The target was the acyl-coenzyme A thioesterase PaaI from Escherichia coli. The site spanned a face of its strands, with adjoining helices and loops, and the binder was a 116-residue nanobody.

Target sequence: SHKAWQNAHAMYENDACAKALGIDIISMDEGFAVVTMTVTAQMLNGHQSCHGGQLFSLADTAFAYACNSQGLAAVASACTIDFLRPGFAGDTLTATAQVRHQGKQTGVYDIEIVNQQQKTVALFRGKSHRIGGTITGEA

Starting nanobody: QLQLVESGGGLVQAGGSMRLSCAASGTFDISLMGWHRQAPGKQRELVAKIGPFNIYYDDSVKGRFTISRDNTKNTVYLQMNSLKVEDTAVYYCAALTVEVPYLTYWGQGTQVTVSS

Co-folded model of the target and the binder:
């Protein structure tokens, strides 16, 4: 929706982490975000696969844009991740965030990371907490 | 179906400049476009990509290469300045669609050869 994209633009403007990782947003709707990242050599662990922290950052980014998509400012309160397949240099990873439940103050979101062969790389669940105020600063 | 056509490759002397173009045609909307390269005996690597929010460059090309996109023509460009022998590779255009399952499409590749 237009509102979800407006909130994404406002958030991304100052999102140094997403910019540095080369994360881009390819779809937005209320409670929904799809982001993508290419695994670079600088993201590899000692086993030559994508560092789990980088996978977490990708999923957390999708989560952040989804839970802020309606304009009410929200932060992560708890997250869990299951690492199911390794990522490798050159992989195009896509994280899809989907709301499962949104209460007044707390929400629950599921995020799936898939690779370019559409194989699941990680599953992530995030709990969000609305902190007051809006993303754009408009009442 | 999405089709990508690269142009602009060839032979250039070290220190020179070259501009690659890649035009996308087809029925899918495109979210990202980018350039990858593959040198002989090496794996394909990301050079640069441009999306709705992000422009990303590999460290080896920062300050020398510039990616740009003309959305009215669905065309991506790679301006390559201060070319080095190490930049010699086949350069592949890539595009990611906005529709599930968010597939990456590839061009056929164009050879860039930098002579010393």
């Amino acid at each position: 929706s237009h509102k979800a994209w407006q909130n994404a633009h406002a958030m991304y403007e100052n999102d140094a982490c997403a910019k540095a990782l080369g994360i881009d947003i390819i779809s937005m709707d209320e409670g929904f975000a799809v982001v993508t990242m290419t695994v670079t050599a600088q993201m590899l662990n000692g086993h030559q696969s994508c560092h789990g922290g980088q996978l977490f950052s990708l999923a957390d980014t999708a989560f952040a844009y989804a839970c802020n998509s309606q304009g009410l400012a929200a932060v992560a309160s708890a997250c869990t991740i299951d690492f199911l397949r390794p990522g490798f240099a050159g992989d195009t990873l896509t994280a899809t965030a989907q709301v499962r439940h949104q209460g007044k103050q707390t929400g629950v979101y599921d995020i799936e990371i898939v690779n370019q062969q559409q194989k699941t790389v990680a599953l992530f669940r995030g709990k969000s907490h609305r902190i007051g105020g809006t993303i754009t600063g408009e009442a | 179906q999405l089709q990508l056509v690269e142009s602009g490759g060839g032979l250039v002397q070290a220190g020179g400049s070259m501009r690659l173009s890649c035009a996308a045609s087809g029925t899918f909307d495109i979210s990202l476009m980018g350039w990858h390269r593959q040198a002989p005996g090496k794996q394909r690597e990301l050079v640069a990509k441009i999306g709705p929010f992000n422009i990303y460059y590999d460290d080896s090309v920062k300050g020398r290469f510039t990616i740009s996109r003309d959305n009215t023509k669905n065309t991506v460009y790679l301006q390559m300045n201060s070319l080095k022998v190490e930049d010699t590779a086949v350069y592949y255009c890539a595009a990611l669609t906005v529709e599930v399952p968010y597939l990456t499409y590839w061009g056929q590749g164009t050879q860039v050869t930098v002579s010393s």

Every structure and binding outcome here was computed, not measured. Numbering runs sequentially along each chain rather than following an antibody scheme, and all replacements were in the binder.

## Design 1

The replacement p.Asn54Arg changed a CDR2 asparagine that hydrogen-bonded to target Tyr12, Asp24 and the Lys19 backbone. It was predicted to be probably deleterious and was dropped. Arginine formed a salt bridge with target Asp24 and bonded to the Gly22 backbone, which may not have repaid the lost bonds to Tyr12 and Lys19.

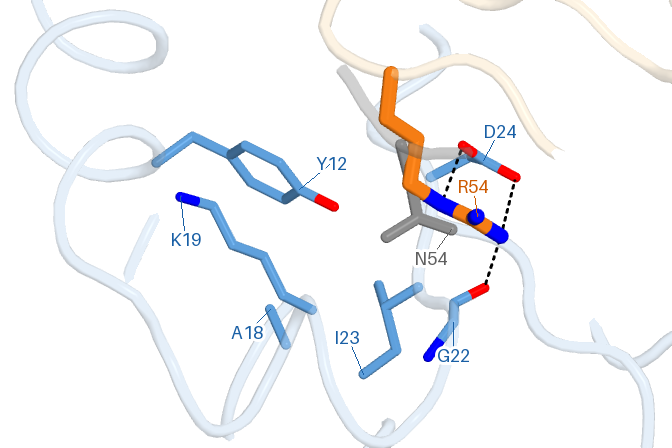
The p.Asn54Arg site, with the old side chain gray, the new one orange and target residues, including Tyr12, Lys19 and Asp24, blue. Throughout, dashed lines are the polar contacts of just the one model drawn; the description keeps to bonds found in a majority of the models.

## Design 2

In CDR2, p.Gly51His added a ring where glycine had only grazed target Asp24. The design underperformed badly in silico and was discarded. No reliable binding pose emerged, perhaps because there was too little room for histidine.

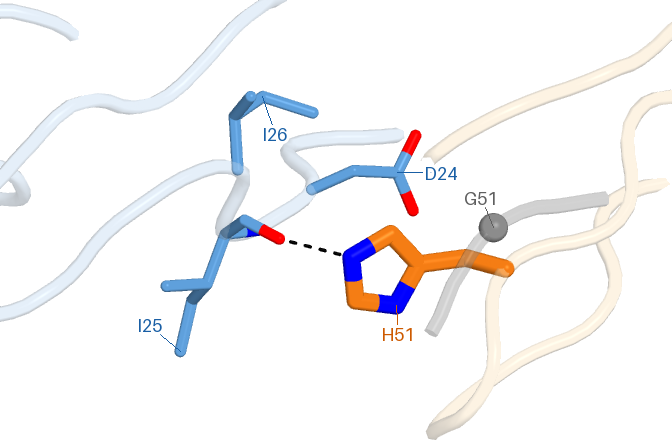
Binder p.Gly51His beside target Asp24, Ile25 and Ile26.

## Design 3

Before p.Pro52Ile/p.Thr104Val, the CDR2 proline brushed target Asp24 and Ile25, and the CDR3 threonine brushed target Thr92. The modelled interaction got much stronger, making this the best design so far. Ile52 rested against target Trp5 and Val104 against target Thr92. Added nonpolar contact was a plausible reason, though this comparison could not apportion the gain.

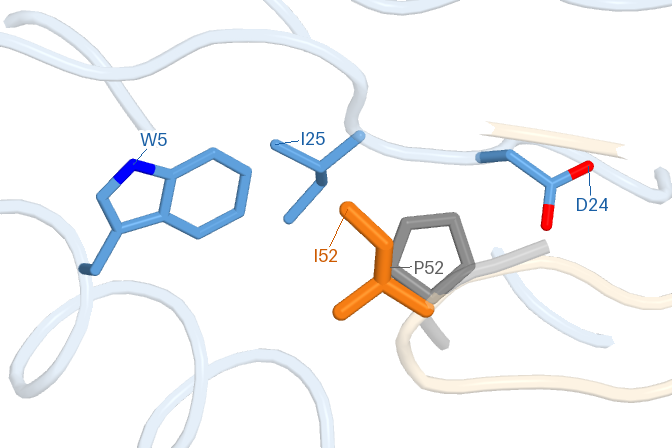
Binder p.Pro52Ile with target Trp5, Asp24 and Ile25.

## Design 4

The set p.Phe28Ser/p.Ile52Pro/p.Val104Pro altered a CDR1 residue with no lasting contact and the two residues touching target Trp5 and Thr92. It was predicted to be strongly deleterious and was not kept. The binder shifted and both contacts disappeared. Losing them probably mattered, although Phe28 might also have supported its own loop.

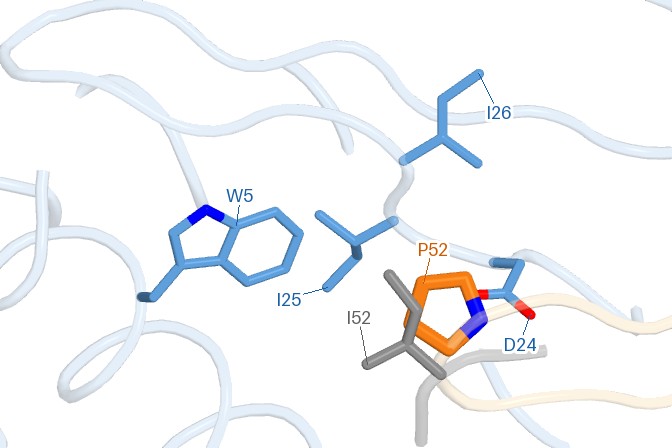
Binder p.Ile52Pro near target Trp5, Asp24, Ile25 and Ile26.

## Design 5

Two CDR2 residues changed in p.Lys49Thr/p.Phe53Asn. Lys49 had made a salt bridge with target Asp24 and a hydrogen bond to the Gly22 backbone, while Phe53 lay among target Trp5, Ala8, His9, Tyr12 and Ile25. The modelled interaction got far weaker, and the pair was rejected. The binder could not be placed reliably, probably because it lost a charge pair and an aromatic anchor together.

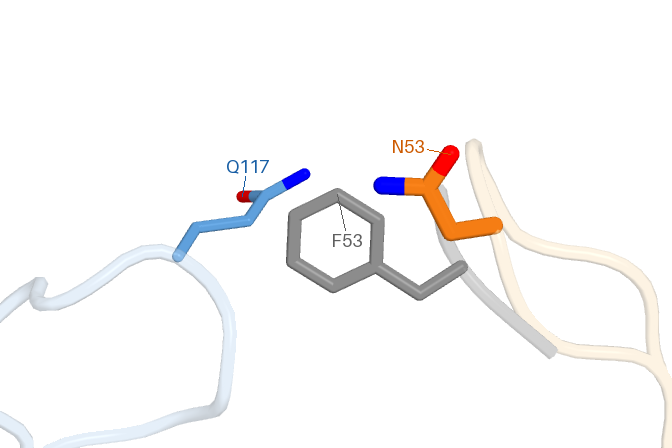
Binder p.Phe53Asn near target Gln117, with the old binder laid onto the new pose.

## Design 6

With p.Leu103Val, a CDR3 side chain that skimmed target Gln118 was shortened. This was predicted to be neutral, so design 3 stayed the best design so far. Valine made the same marginal contact, suggesting that little depended on the extra length.

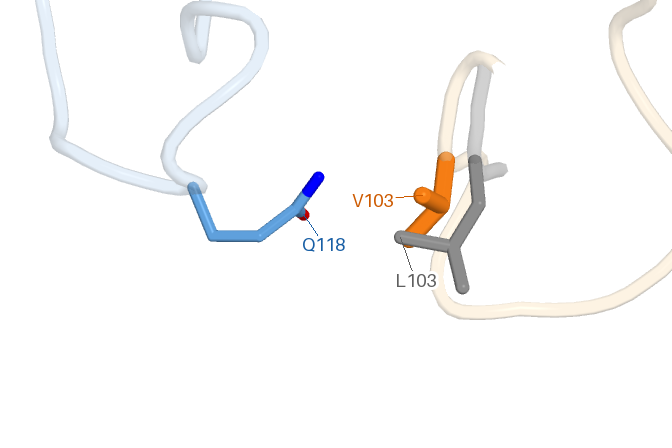
Binder p.Leu103Val beside target Gln118.

## Design 7

The replacements p.Ile52Phe/p.Glu99Asp/p.Val104Asp affected the partners of target Trp5 and Thr92, plus a glutamate without a stable contact. The design underperformed by a wide margin in silico and was set aside. Phe52 still met target Trp5, but Asp104 left Thr92, and in the shifted pose binder Leu46 lost target Thr38. Extra bulk at 52 or charge at 104 could have been responsible.

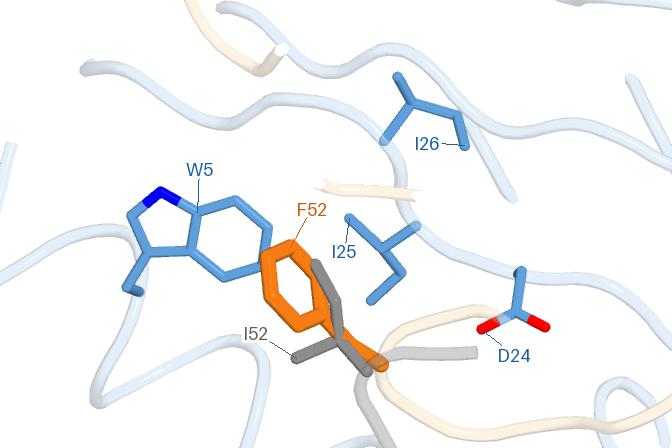
Binder p.Ile52Phe with target Trp5, Asp24, Ile25 and Ile26.

## Design 8

Here p.Asn54Arg was applied to design 3, whose asparagine hydrogen-bonded to target Tyr12 and touched Lys19. The modelled interaction got much weaker, so asparagine stayed. No dependable pose was found. Together with design 1, this suggested that a long, charged side chain fitted poorly here.

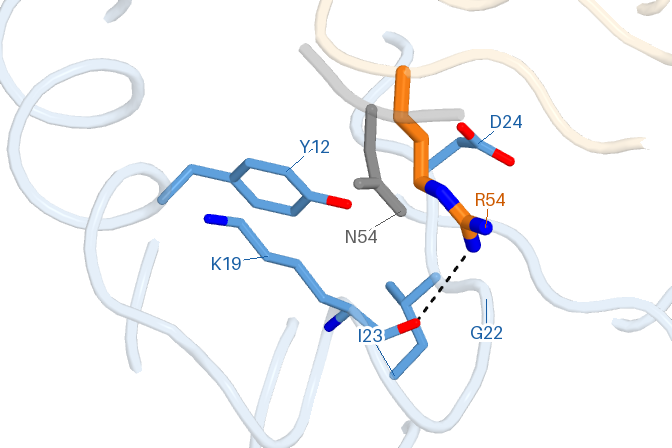
Binder p.Asn54Arg among target Tyr12, Lys19, Gly22 and Asp24.

## Design 9

In p.Tyr56Asn/p.Leu96Ile/p.Leu103Val, the outgoing Tyr56 lay against target Gly22, Leu96 against target Ile26 and Thr36, and Leu103 just within reach of target Gln118. The combination was predicted to be neutral and was not adopted. Val103 settled against target Gln118, but Asn56 made only glancing contacts and Ile96 kept only target Ile26. Gains and losses may have cancelled.

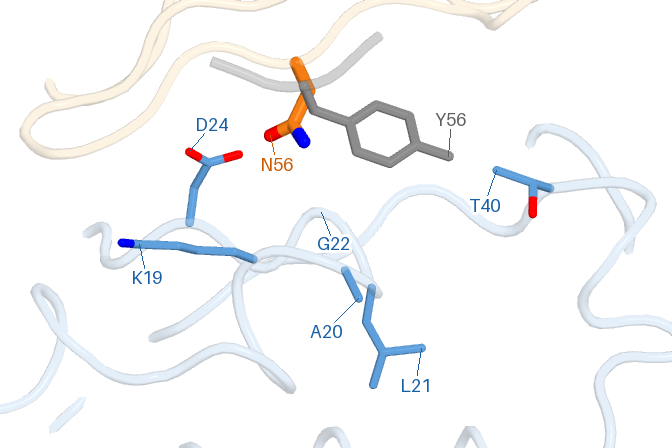
Binder p.Tyr56Asn near target Lys19, Gly22, Asp24 and Thr40.

## Design 10

On its own, p.Leu96Ile moved the branch point of the CDR3 side chain covering target Ile26 and Thr36. It outperformed design 3 in silico and became the best design so far. Both contacts persisted, while binder Tyr102 gained target Ser27 and binder Leu103 gained target Gln118. Branching nearer the backbone may have positioned CDR3 more favorably.

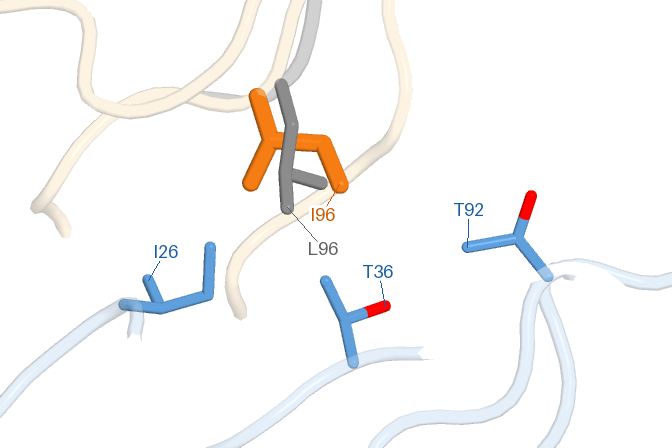
Binder p.Leu96Ile with target Ile26, Thr36 and Thr92.

## Design 11

The set p.Ile52Phe/p.Val100Asp/p.Val104Asp changed the residues on target Trp5 and Thr92, along with Val100, which had no consistent partner. The modelled interaction got weaker, and the set was dropped. As in design 7, Phe52 kept target Trp5, Asp104 disengaged and the pose moved. That repetition cast suspicion on the two shared replacements without separating them.

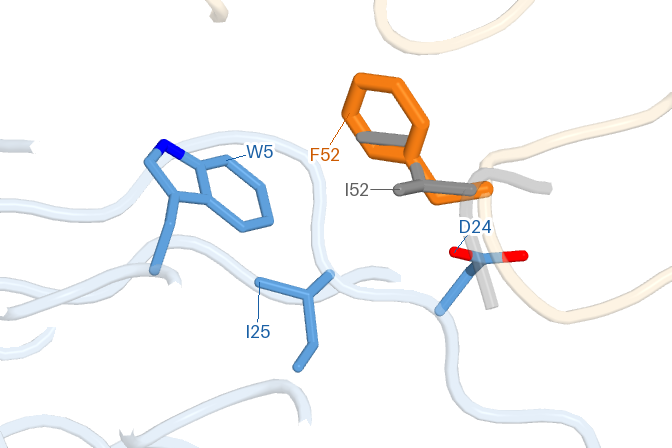
Binder p.Ile52Phe beside target Trp5, Asp24 and Ile25.

## Design 12

Before p.Ser31Ala/p.Val104Thr, the CDR1 serine touched target Ile26 and the valine touched target Thr92. The design roughly matched the best design so far in silico and was not retained. Ala31 kept its contact, Thr104 loosened, and binder Asn54 lost its hydrogen bond to target Tyr12. Tolerance of the original threonine hinted that Ile52 had supplied much of design 3's gain.

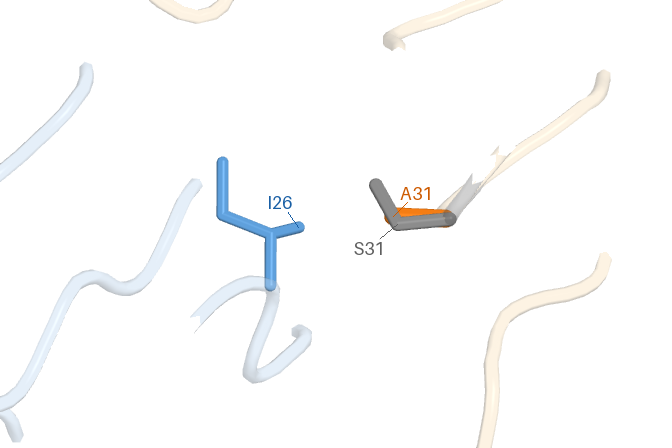
Binder p.Ser31Ala next to target Ile26.

## Design 13

The pair p.Asn54Gly/p.Thr97Ser removed the side chain meeting target Tyr12 and Lys19 and trimmed one that grazed target Ile26. It was predicted to be strongly deleterious and was discarded. Gly54 scarcely reached target Tyr12, Ser97 remained peripheral, and binder Tyr102 lost target Ile26 and Ser27. The missing asparagine, or glycine's flexibility, seemed the likelier cause, though neither replacement was tested alone.

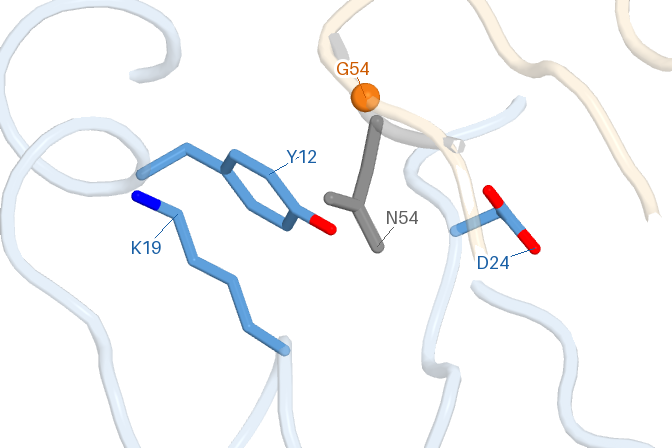
Binder p.Asn54Gly with target Tyr12, Lys19 and Asp24.

## Design 14

The replacements p.Tyr56Asn/p.Leu103Val/p.Val104Pro involved residues lying against target Gly22, Gln118 and Thr92, respectively. The modelled interaction got stronger, and this succeeded design 10 as the best design so far. Asn56 made little contact, Val103 reached target Gln116 as well as Gln118, and Pro104 held target Thr92. New hydrogen bonds involving backbone atoms joined binder Ser31, Val98 and Tyr102 to target Ile26, Ser27 and Thr94, respectively. Only Pro104 distinguished this sequence from design 9, suggesting that in this setting proline held CDR3 in a useful shape.

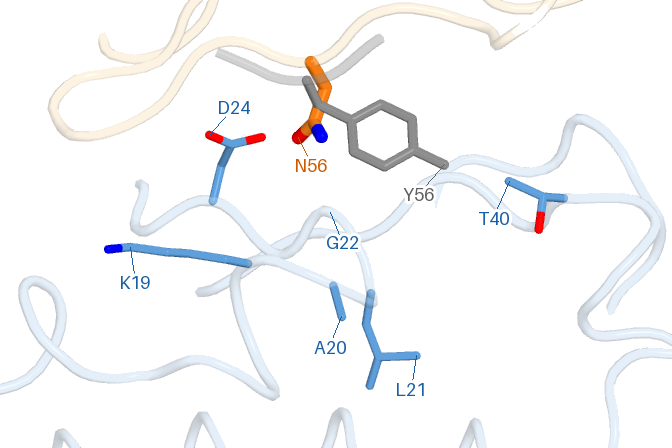
Binder p.Tyr56Asn among target Lys19, Gly22, Asp24 and Thr40.

## Design 15

In CDR1, p.Ser31Leu replaced the serine that touched target Ile26 and hydrogen-bonded to its backbone. The design underperformed in silico, so serine remained. Leucine kept the contact without the bond, while binder Leu32 and Ile96 both lost target Ile26. Since alanine had been tolerated earlier, crowding may have contributed alongside the missing hydroxyl.

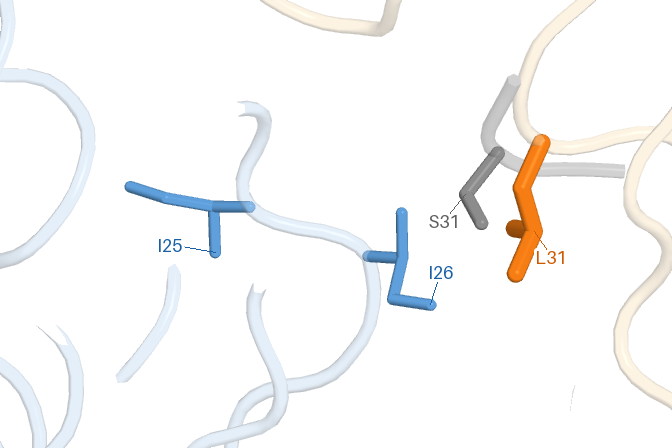
Binder p.Ser31Leu beside target Ile25 and Ile26.

## Design 16

The neighboring replacement p.Leu32Met changed a side chain resting on target Asp24 and Ile26. It was predicted to be neutral and was not carried forward. Methionine touched both only lightly, so close packing here appeared dispensable.

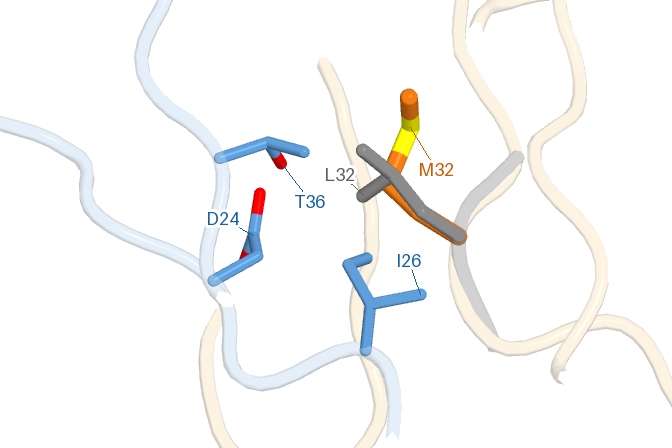
Binder p.Leu32Met near target Asp24, Ile26 and Thr36.

## Design 17

With p.Ile52Val, the side chain against target Trp5 lost one carbon. The modelled interaction was essentially unchanged, and isoleucine stayed. Valine still reached the tryptophan, suggesting that either branched, nonpolar residue sufficed.

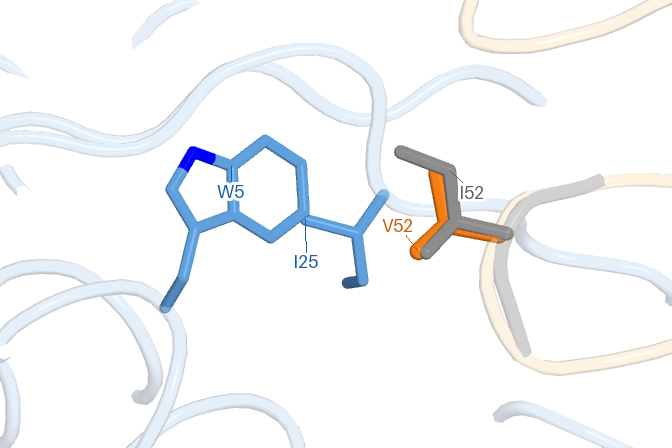
Binder p.Ile52Val with target Trp5 and Ile25.

## Design 18

Before p.Gly51Asn/p.Phe53Leu/p.Val98Tyr, Gly51 skimmed target Asp24, Phe53 occupied the patch around target Trp5 and Tyr12, and the Val98 backbone bonded to target Ser27. The design underperformed severely in silico and was rejected. Asn51 bonded to the target Ile25 backbone, but Leu53 missed target Ala8, and Tyr98 lay on target Ile26 and Ser27 without the earlier bond. Binder Asn54 also lost its bond to target Tyr12. Crowding at 51 or poorer filling at 53 was plausible, but no single cause was isolated.

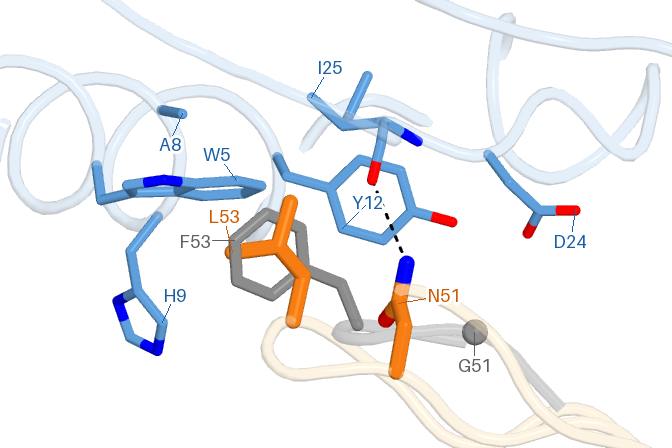
Binder p.Gly51Asn/p.Phe53Leu among target Trp5, Ala8, His9, Tyr12, Asp24 and Ile25.

## Overall result

Design 14 was the best overall, with a confidently modelled interface and a predicted interaction far stronger than at the start. It carried p.Pro52Ile/p.Tyr56Asn/p.Leu96Ile/p.Leu103Val/p.Thr104Pro.

Final nanobody: QLQLVESGGGLVQAGGSMRLSCAASGTFDISLMGWHRQAPGKQRELVAKIGIFNINYDDSVKGRFTISRDNTKNTVYLQMNSLKVEDTAVYYCAAITVEVPYVPYWGQGTQVTVSS

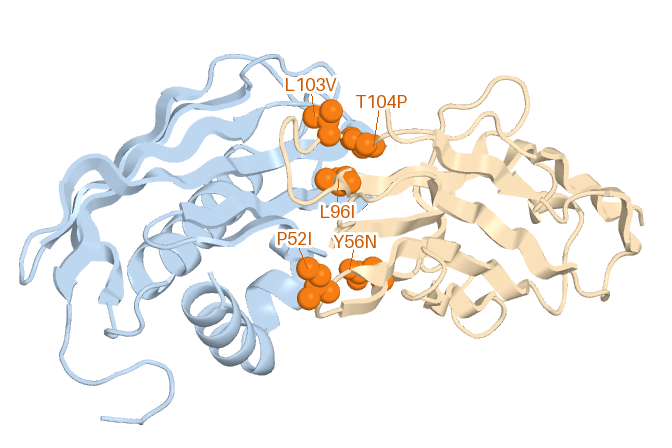
The whole final complex, with the target pale blue, the binder pale orange and side chains differing from the start as orange spheres.

The predictions favored a CDR2 that combined nonpolar packing with compact polar contacts: isoleucine or valine at 52 against target Trp5, phenylalanine at 53 among target Trp5, Ala8, His9, Tyr12 and Ile25, and asparagine at 54 beside target Tyr12. Binder Lys49 paired with target Asp24, although neither it nor Phe53 was tested alone. Along the strands, the models favored a small residue at binder position 31 and isoleucine at 96 around target Ile26. They also favored proline at 104 on target Thr92, in a CDR3 that made backbone hydrogen bonds to target Ser27 and Thr94. Binder positions 32, 56 and 103 appeared more forgiving.

The predictions disfavored histidine at binder position 51, leucine at 31 and arginine at 54. Less certainly, because they came in combinations, they also argued against glycine at 54, proline or phenylalanine at 52, aspartate at 104 and giving up the aromatic ring at 53.